The target is RelE, the toxin of a bacterial toxin–antitoxin pair known as an addiction module. The site in question runs from a loop at Asp6 to Tyr10, along a strand from Thr11 to Val14, and across a helical surface that includes Arg19, Leu22, Ala23, Tyr30, Glu34 and Asp38. Arg77 lies nearby on another loop.

The target's sequence is: MSEPPDPDFYTIEVEPEVRTWLATLSLPDYRAAERFADRLAIDGPAMPFPLASHLGDGLRELRIGPMRVTYWFAPQRRAVLLTVFRKTRMRERDEVLRAQRARKLCEAEHTPADEHALYSRDEEA

We start from a 64-residue minibinder with two helices: NEEELEERLEALRARFRKVQREYRRIKREGASEELQAIYRSILSSLSRLIFRAIYRIARARRRQ

Every structure and outcome here is computed, with binding predicted from modelled interfaces and never measured. Each round makes one or more swaps in the best binder so far, which we call the current lead.

Begin with F51R. The binder's Phe51, on its second helix, lies among the target's Ile12, Leu22, Tyr30, Ala33, Glu34 and Ala37. Is the design a worse binder after this swap? Yes, it is predicted to bind far worse, and no dependable pose emerges. The likely trouble is that a charged side chain is costly to bury in a largely nonpolar pocket, even with Glu34 at the rim.

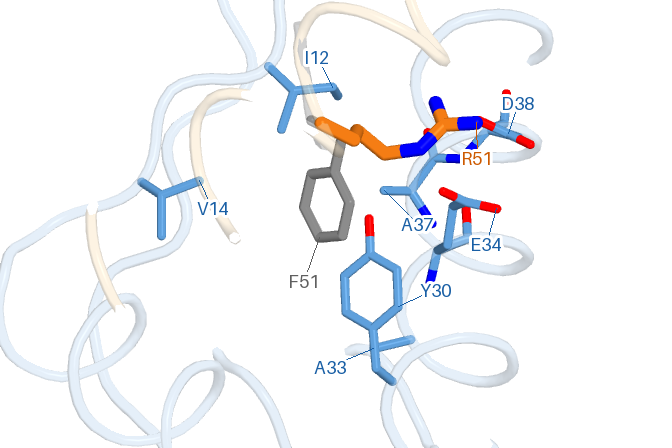
F51R, laid onto the earlier design's pose, near the target's Ile12, Tyr30 and Ala37, with the old side chain gray, the new one orange and target residues blue, as in all the close-ups. In every panel, a dashed line is a polar contact in that particular model; the text goes by what most predictions agree on, which may be fewer bonds.

Farther along that helix, the binder's Tyr55 rests against the target's Leu22 and Tyr30. Is binding lost with Y55D? Yes, predicted binding declines steeply, and the complex cannot be modelled with confidence. A short, charged aspartate is probably a poor substitute for a ring that covers nonpolar surface.

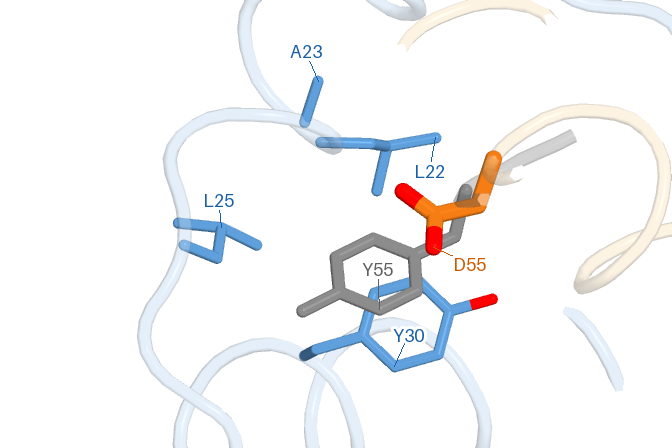
Y55D beside the target's Leu22, Ala23 and Tyr30.

Now pair F51A with R62Q, changing the ring in the pocket and a binder arginine that touches the target's Ala23. Should we expect an improvement? No, expect a large decline, again without a reliable pose. Alanine would leave the pocket mostly empty, which makes it the natural suspect, though this round cannot separate the two swaps.

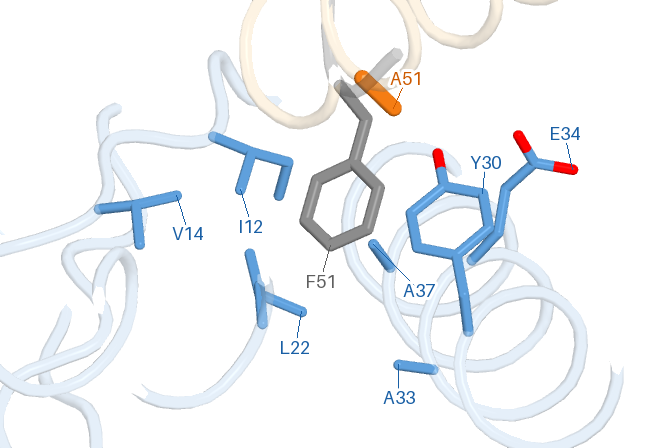
F51A, laid onto the earlier design's pose, among the target's Ile12, Leu22, Tyr30 and Ala37.

The binder's Ser44, also on the second helix, only grazes the target's Phe9 and Ile42. Is the S44G variant an improvement? No, it is predicted to be on par. Glycine keeps a faint contact with Phe9, and the serine apparently had little to give up. The starting design remains the current lead.

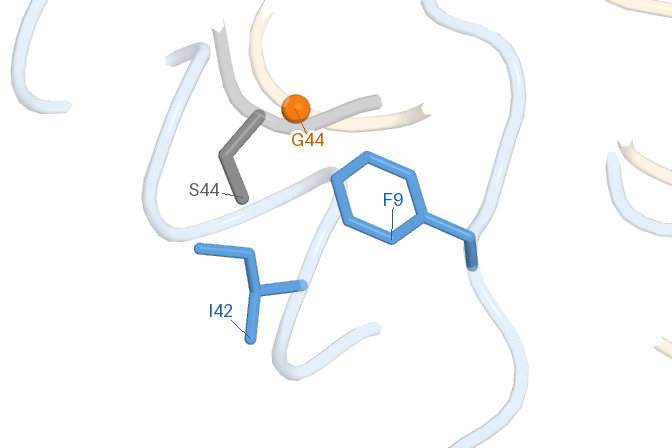
S44G near the target's Phe9 and Ile42.

Next come Q20R and R40K. On the binder's first helix, Gln20 hydrogen-bonds to the backbone of the target's Phe9, while Arg40 on the second helix lies against that residue. Is the design a worse binder after these swaps? No, it is predicted to bind better. Arg20 keeps the backbone bond, adds hydrogen bonds to the target's Thr11 and the backbone of Arg77, and leans on Phe9 and Arg77. Lys40 still meets Phe9. Arginine's reach and multiple hydrogen-bond donors could explain the gain, but neither swap is tested alone. Both enter the current lead.

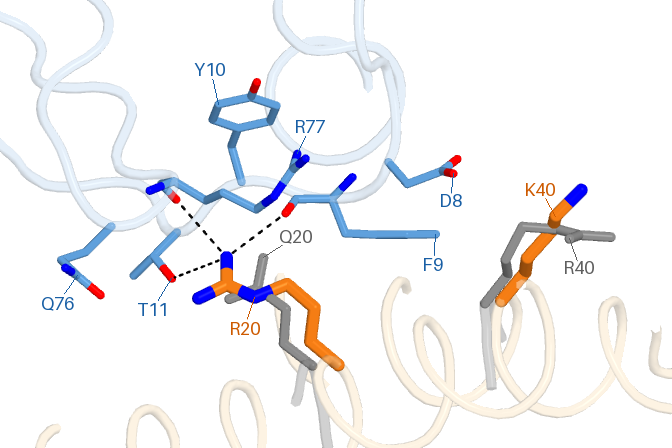
Q20R and R40K with the target's Phe9, Thr11 and Arg77.

In this new lead, the binder's Arg13 on the first helix touches the target's Thr11, hydrogen-bonds to the backbone of Ile12 and forms a salt bridge with Asp114. Is binding lost with R13Y? No, the prediction is a gain. Tyrosine gives up the salt bridge but keeps the other contacts and also lies against the target's Glu13. The binder's Phe51 now reaches the target's Val14 as well. A flat ring with a hydroxyl seems to suit this strand, covering its side chains while bonding to its backbone. Tyr13 is carried forward with Arg20 and Lys40.

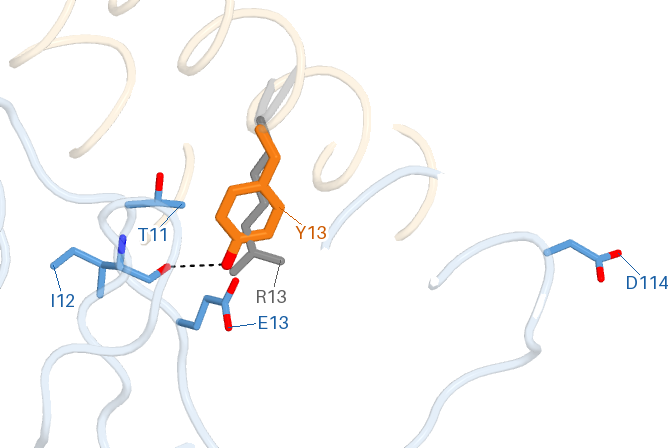
R13Y with the target's Thr11, Ile12, Glu13 and Asp114.

The binder's Leu43 sits against the target's Phe9, next to the lightly engaged Ser44. If we introduce L43A and S44I, should the binder improve? No, expect no meaningful change. Ala43 still touches Phe9, and Ile44 settles against the target's Ile42. Either both changes matter little or a small loss offsets a small gain, and the current lead stays.

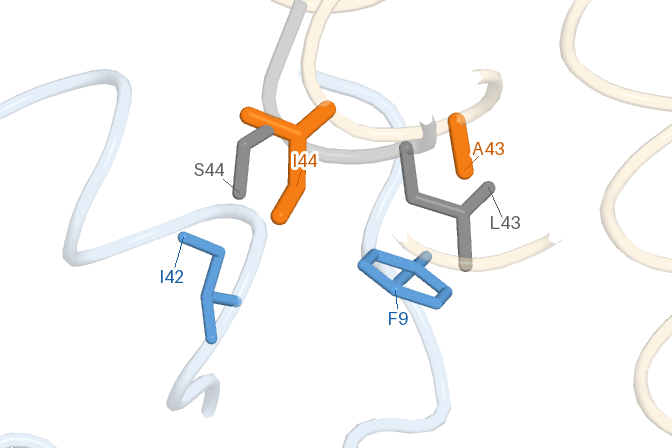
S44I and L43A beside the target's Phe9 and Ile42.

Toward the end of the second helix, the binder's Arg59 and Arg62 both touch the target's Ala23, and Arg59 hydrogen-bonds to its backbone. Is a variant with R59L and R62A an improvement? No, it is computed to be level with the current lead. Leu59 keeps the packing without the bond, Ala62 hardly reaches Ala23, and the binder's Arg20 stops leaning on the target's Arg77. Neither of the replaced arginines appears essential.

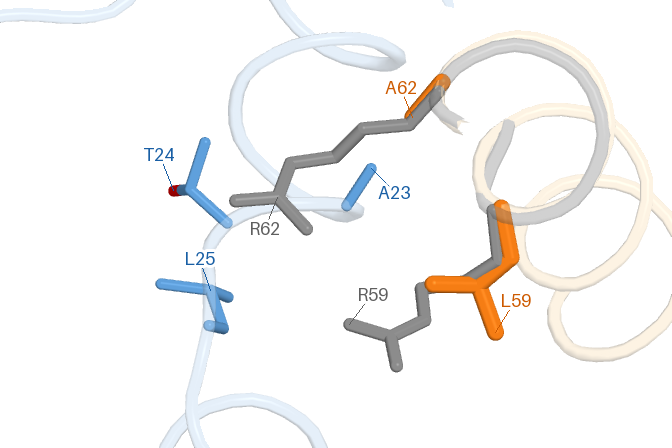
R59L and R62A near the target's Ala23, Thr24 and Leu25.

Consider R24A with S44N. The binder's Arg24, on the first helix, forms a salt bridge with the target's Asp8 but also presses against the positively charged Arg77, and Ser44 skims Phe9 and Ile42. Does this pair make a worse binder? No, it is predicted to bind about the same. Ala24 has no lasting contact, while Asn44 meets Ile42. Perhaps losing an attraction and a repulsion together costs little.

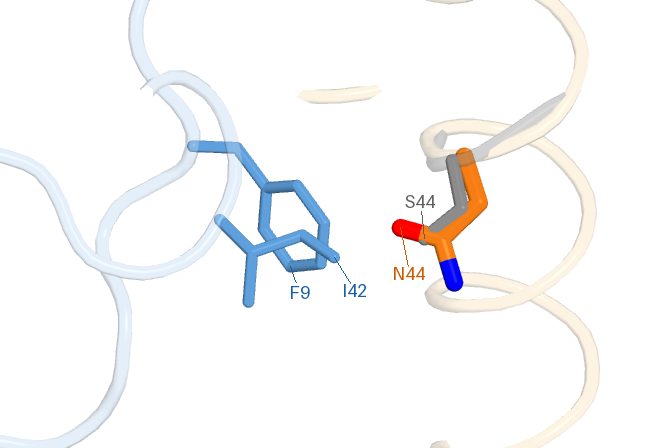
S44N near the target's Phe9 and Ile42.

Return to the binder's Leu43, on the target's Phe9, and Arg59, on its Ala23. Is binding lost with L43R and R59N? Yes, modelled binding falls sharply. Both new residues still touch the same partners, and the missing backbone bond to Ala23 was also absent with leucine at 59, so the contacts do not explain the drop. A charge beside Phe9 or a short polar group at 59 might be responsible.

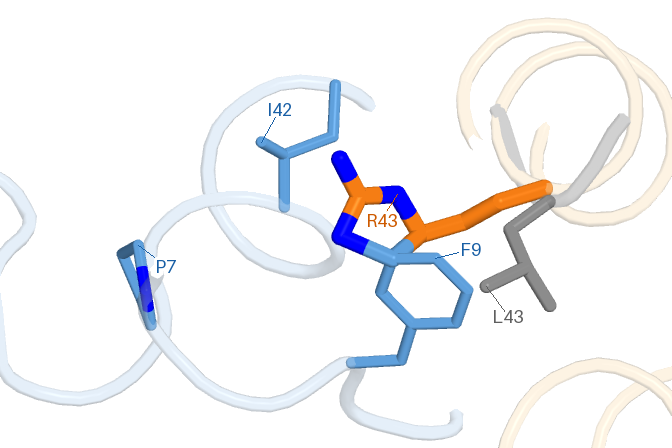
L43R with the target's Pro7, Phe9 and Ile42.

What about changing only the binder's Arg59, with its packing and backbone bond at the target's Ala23? Should we expect R59M to help? No, expect essentially no change. Methionine lies against Ala23 without the hydrogen bond, which suggests that the arginine's long hydrocarbon stem matters more here than its charged tip. The current lead keeps Arg59.

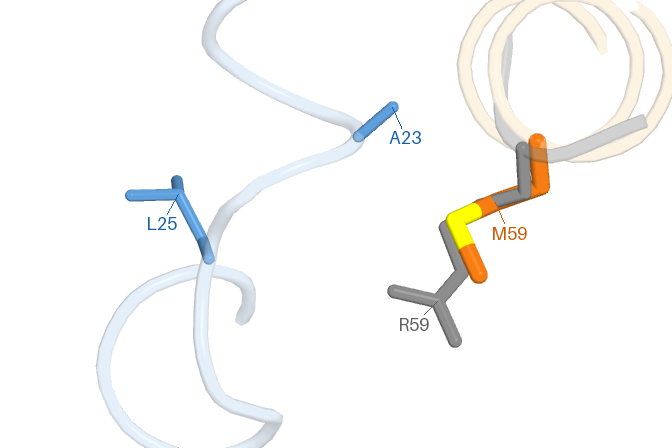
R59M beside the target's Ala23 and Leu25.

Now combine Y55N and R59E, at the binder positions covering the target's Leu22, Tyr30 and Ala23. Is this variant an improvement? No, it is predicted to be a long step backward. Neither new residue holds a steady contact. Packing is lost elsewhere too, between the binder's Arg20 and Arg24 and the target's Arg77, and between its Arg48 and the target's Glu34. Together with Y55D, this suggests that small polar residues cannot replace the ring at 55, though Glu59 may share the blame.

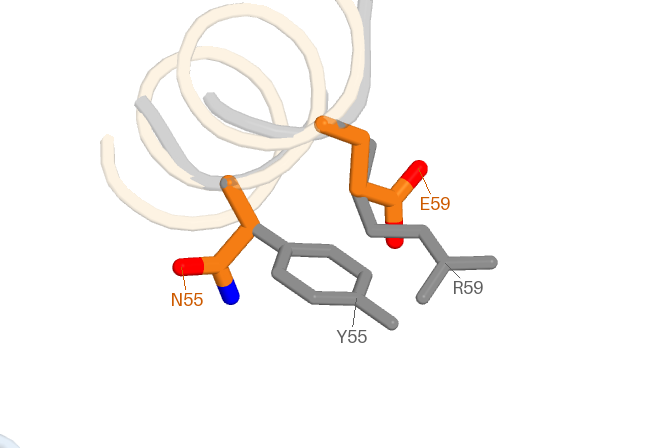
Y55N and R59E, with the old binder laid onto the new pose and no target residue close enough to draw.

The binder's Tyr13 lies along the target's strand from Thr11 to Glu13, and Leu43 adjoins the target's Phe9. Is the design a worse binder after Y13L and L43Y? Yes, it is predicted to be far worse, with no trustworthy pose. Leucine's side chain cannot hydrogen-bond to the backbone of the target's Ile12, as both arginine and tyrosine do, and a ring at 43 may crowd Phe9. Either could account for the result.

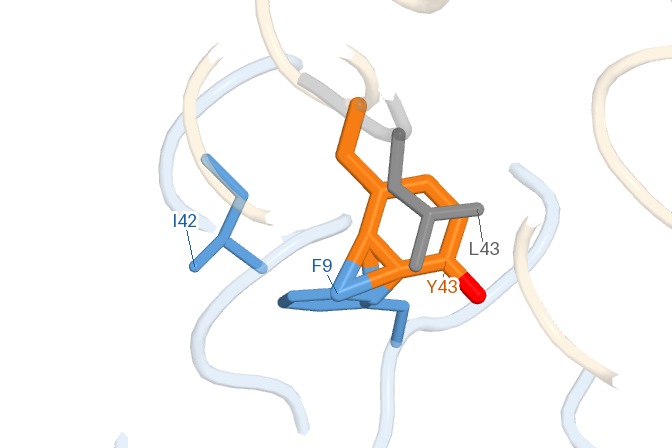
L43Y near the target's Phe9 and Ile42.

Take F16H with F51V. The binder's Phe16, on the first helix, covers the target's Phe9, Tyr10 and Thr11, and Phe51 fills the nonpolar pocket. Is binding lost? Yes, the predicted decline is large. His16 touches and hydrogen-bonds to Thr11 but leaves the aromatic residues, while Val51 reaches only Ile12. Both swaps surrender nonpolar contact, and the result fits the idea that position 51 needs size as well as greasiness.

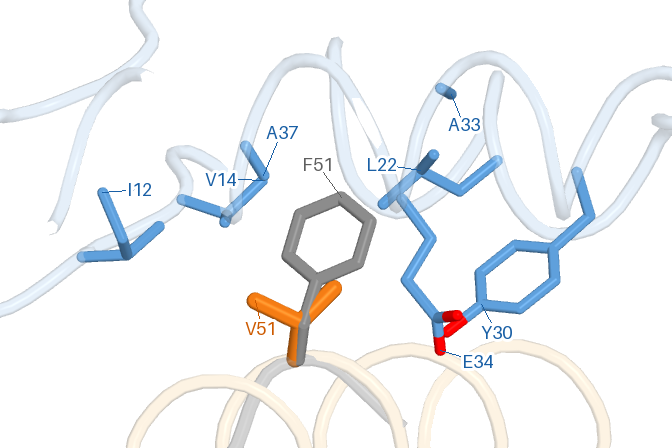
F51V among the target's Ile12, Val14, Leu22, Tyr30 and Ala37.

Next to the pocket, the binder's Arg52 lies against the target's Glu34 and forms a salt bridge with it, but also sits near the like charge of Arg31. If we introduce R52Y, should the binder improve? No, expect about the same binding. Tyr52 instead packs against the target's Tyr30, with a hydrogen bond involving the backbone. This looks like an even trade, and the current lead stands.

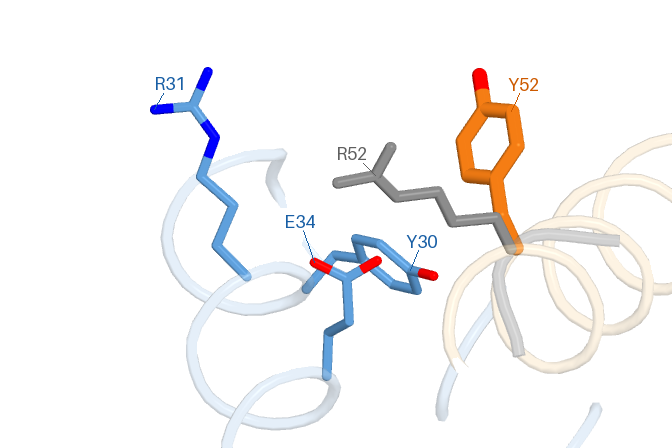
R52Y with the target's Tyr30, Arg31 and Glu34.

The binder's Arg20 links the target's Phe9, Thr11 and Arg77, while Ala58 on the second helix sits against the target's Arg19. Is a variant with R20V and A58Q an improvement? No, it is computed to be much weaker. Val20 makes none of the hydrogen bonds and just brushes Phe9. Gln58 touches the target's Arg19, Thr20 and Ala23, and the binder's Tyr55 also reaches Ala23. The lost bonds are a plausible cause, but so is extra bulk at 58.

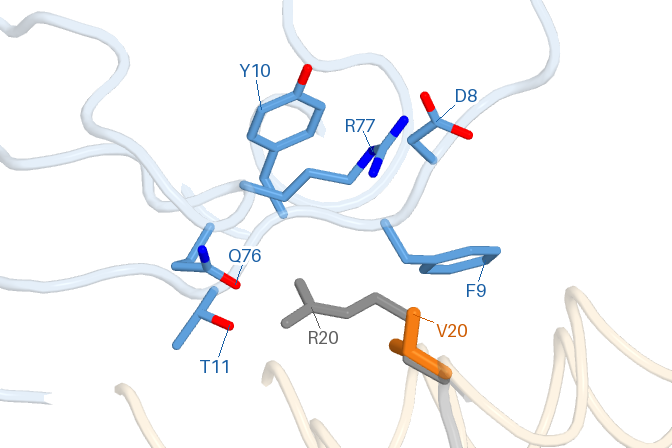
R20V with the target's Phe9, Thr11 and Arg77.

Now try R17K and I57Y. The binder's Arg17, on the first helix, has no consistent target contact, and Ile57 on the second only skims the target's Arg19. Do these swaps make a worse binder? Yes, it is predicted to bind worse. Neither new residue engages the target steadily, and the binder's Arg20 and Arg24 stop packing against the target's Arg77. The effect may be indirect, since the contacts at the swapped positions do not explain it.

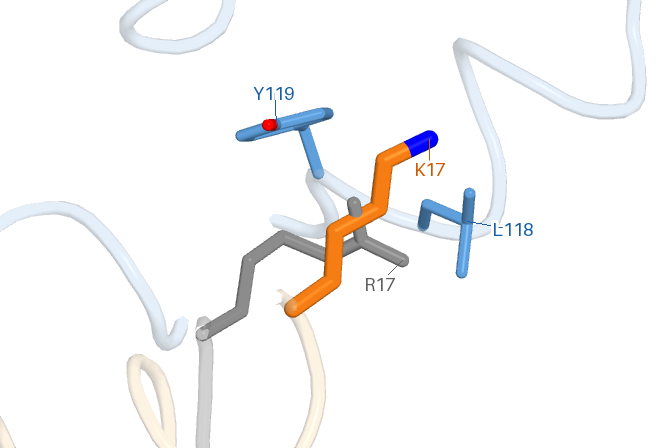
R17K near the target's Leu118 and Tyr119.

Go back to the binder's Ala58, tucked against the target's Arg19. Is binding lost with A58I alone? Yes, predicted binding drops a long way. Ile58 touches both Arg19 and Ala23, and the binder's Arg52 gains a hydrogen bond involving the backbone with the target's Tyr30, but Phe51 loses contact with the target's Ile12. The larger side chain probably props the helix away from its best seating, a reading that also fits the variant with Gln58. Added contacts need not mean a better fit.

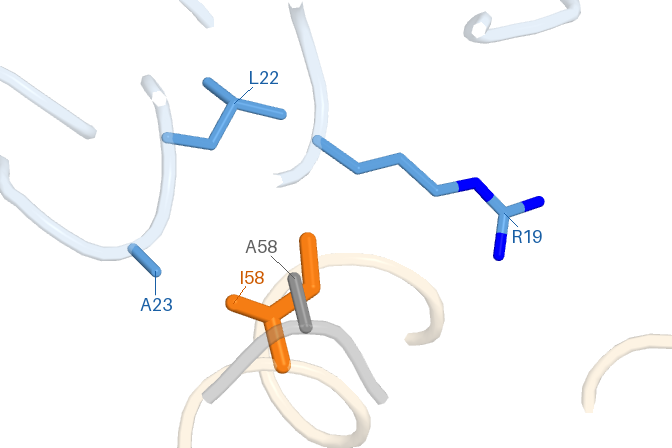
A58I beside the target's Arg19, Leu22 and Ala23.

The binder's Ile54, on the second helix, rests on the target's Val14 and Arg19, and Arg24 lies between the target's Asp8 and Arg77. If we introduce R24K and I54Q, should we expect better binding? No, expect a decline. Lys24 loses the salt bridge with Asp8 yet stays near the positive Arg77. Gln54 still touches Val14 and hydrogen-bonds to Arg19, which also gains a salt bridge from the binder's Glu6. These polar gains apparently fail to offset the uncompensated repulsion at 24, the loss of a nonpolar residue at 54, or both.

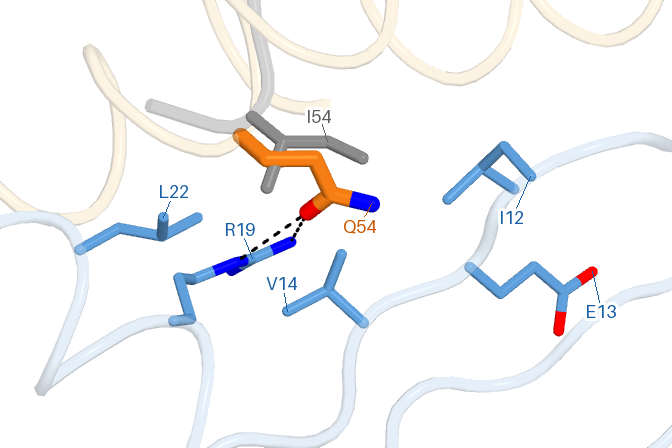
I54Q with the target's Ile12, Val14, Arg19 and Leu22.

The best design overall therefore carries R13Y, Q20R and R40K. It is predicted to bind far better than the start, with a confidently modelled interface.

Its sequence is: NEEELEERLEALYARFRKVRREYRRIKREGASEELQAIYKSILSSLSRLIFRAIYRIARARRRQ

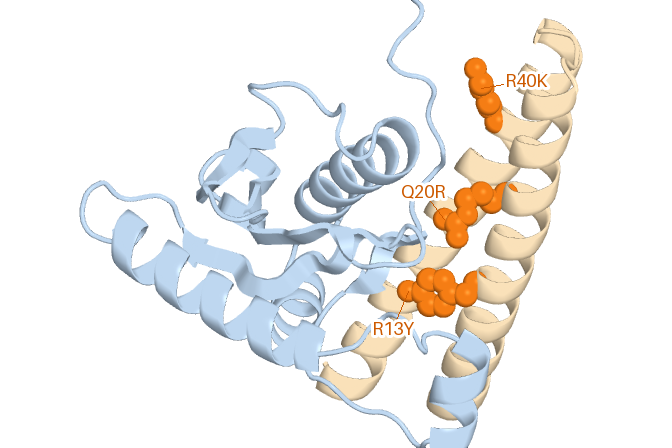
The whole final complex, with the target pale blue, the binder pale orange and the side chains that differ from the start shown as orange spheres.

So what does this target want from a binder? On the second helix, the predictions favor a large nonpolar ring at 51, filling the pocket lined by the target's Ile12, Val14, Leu22, Tyr30, Ala33 and Ala37, and another ring at 55 over Leu22 and Tyr30. They favor a small residue at 58, facing the target's Arg19, and, less certainly, a nonpolar one at 54. On the first helix they favor side chains that both pack and hydrogen-bond to the target's backbone: tyrosine at 13 and arginine at 20, the latter gained alongside Lys40. The binder's Phe16 lies between them, over the target's Phe9 and Tyr10, and is probably worth keeping.

Around this core, the binder's Lys27 pairs with the target's Asp6 and Asp8, and its Arg48 with Asp38, though neither is tested. Binder positions 44, 52 and 62 accept the alternatives tried, and 59 accepts arginine, leucine or methionine, all of which offer a hydrocarbon surface to the target's Ala23. The predictions argue against charging or shrinking the side chain at 51, putting a small polar residue at 55, or adding bulk at 58. Arginine or tyrosine at 43 and short polar residues at 59 also call for caution, although that evidence comes only from paired swaps.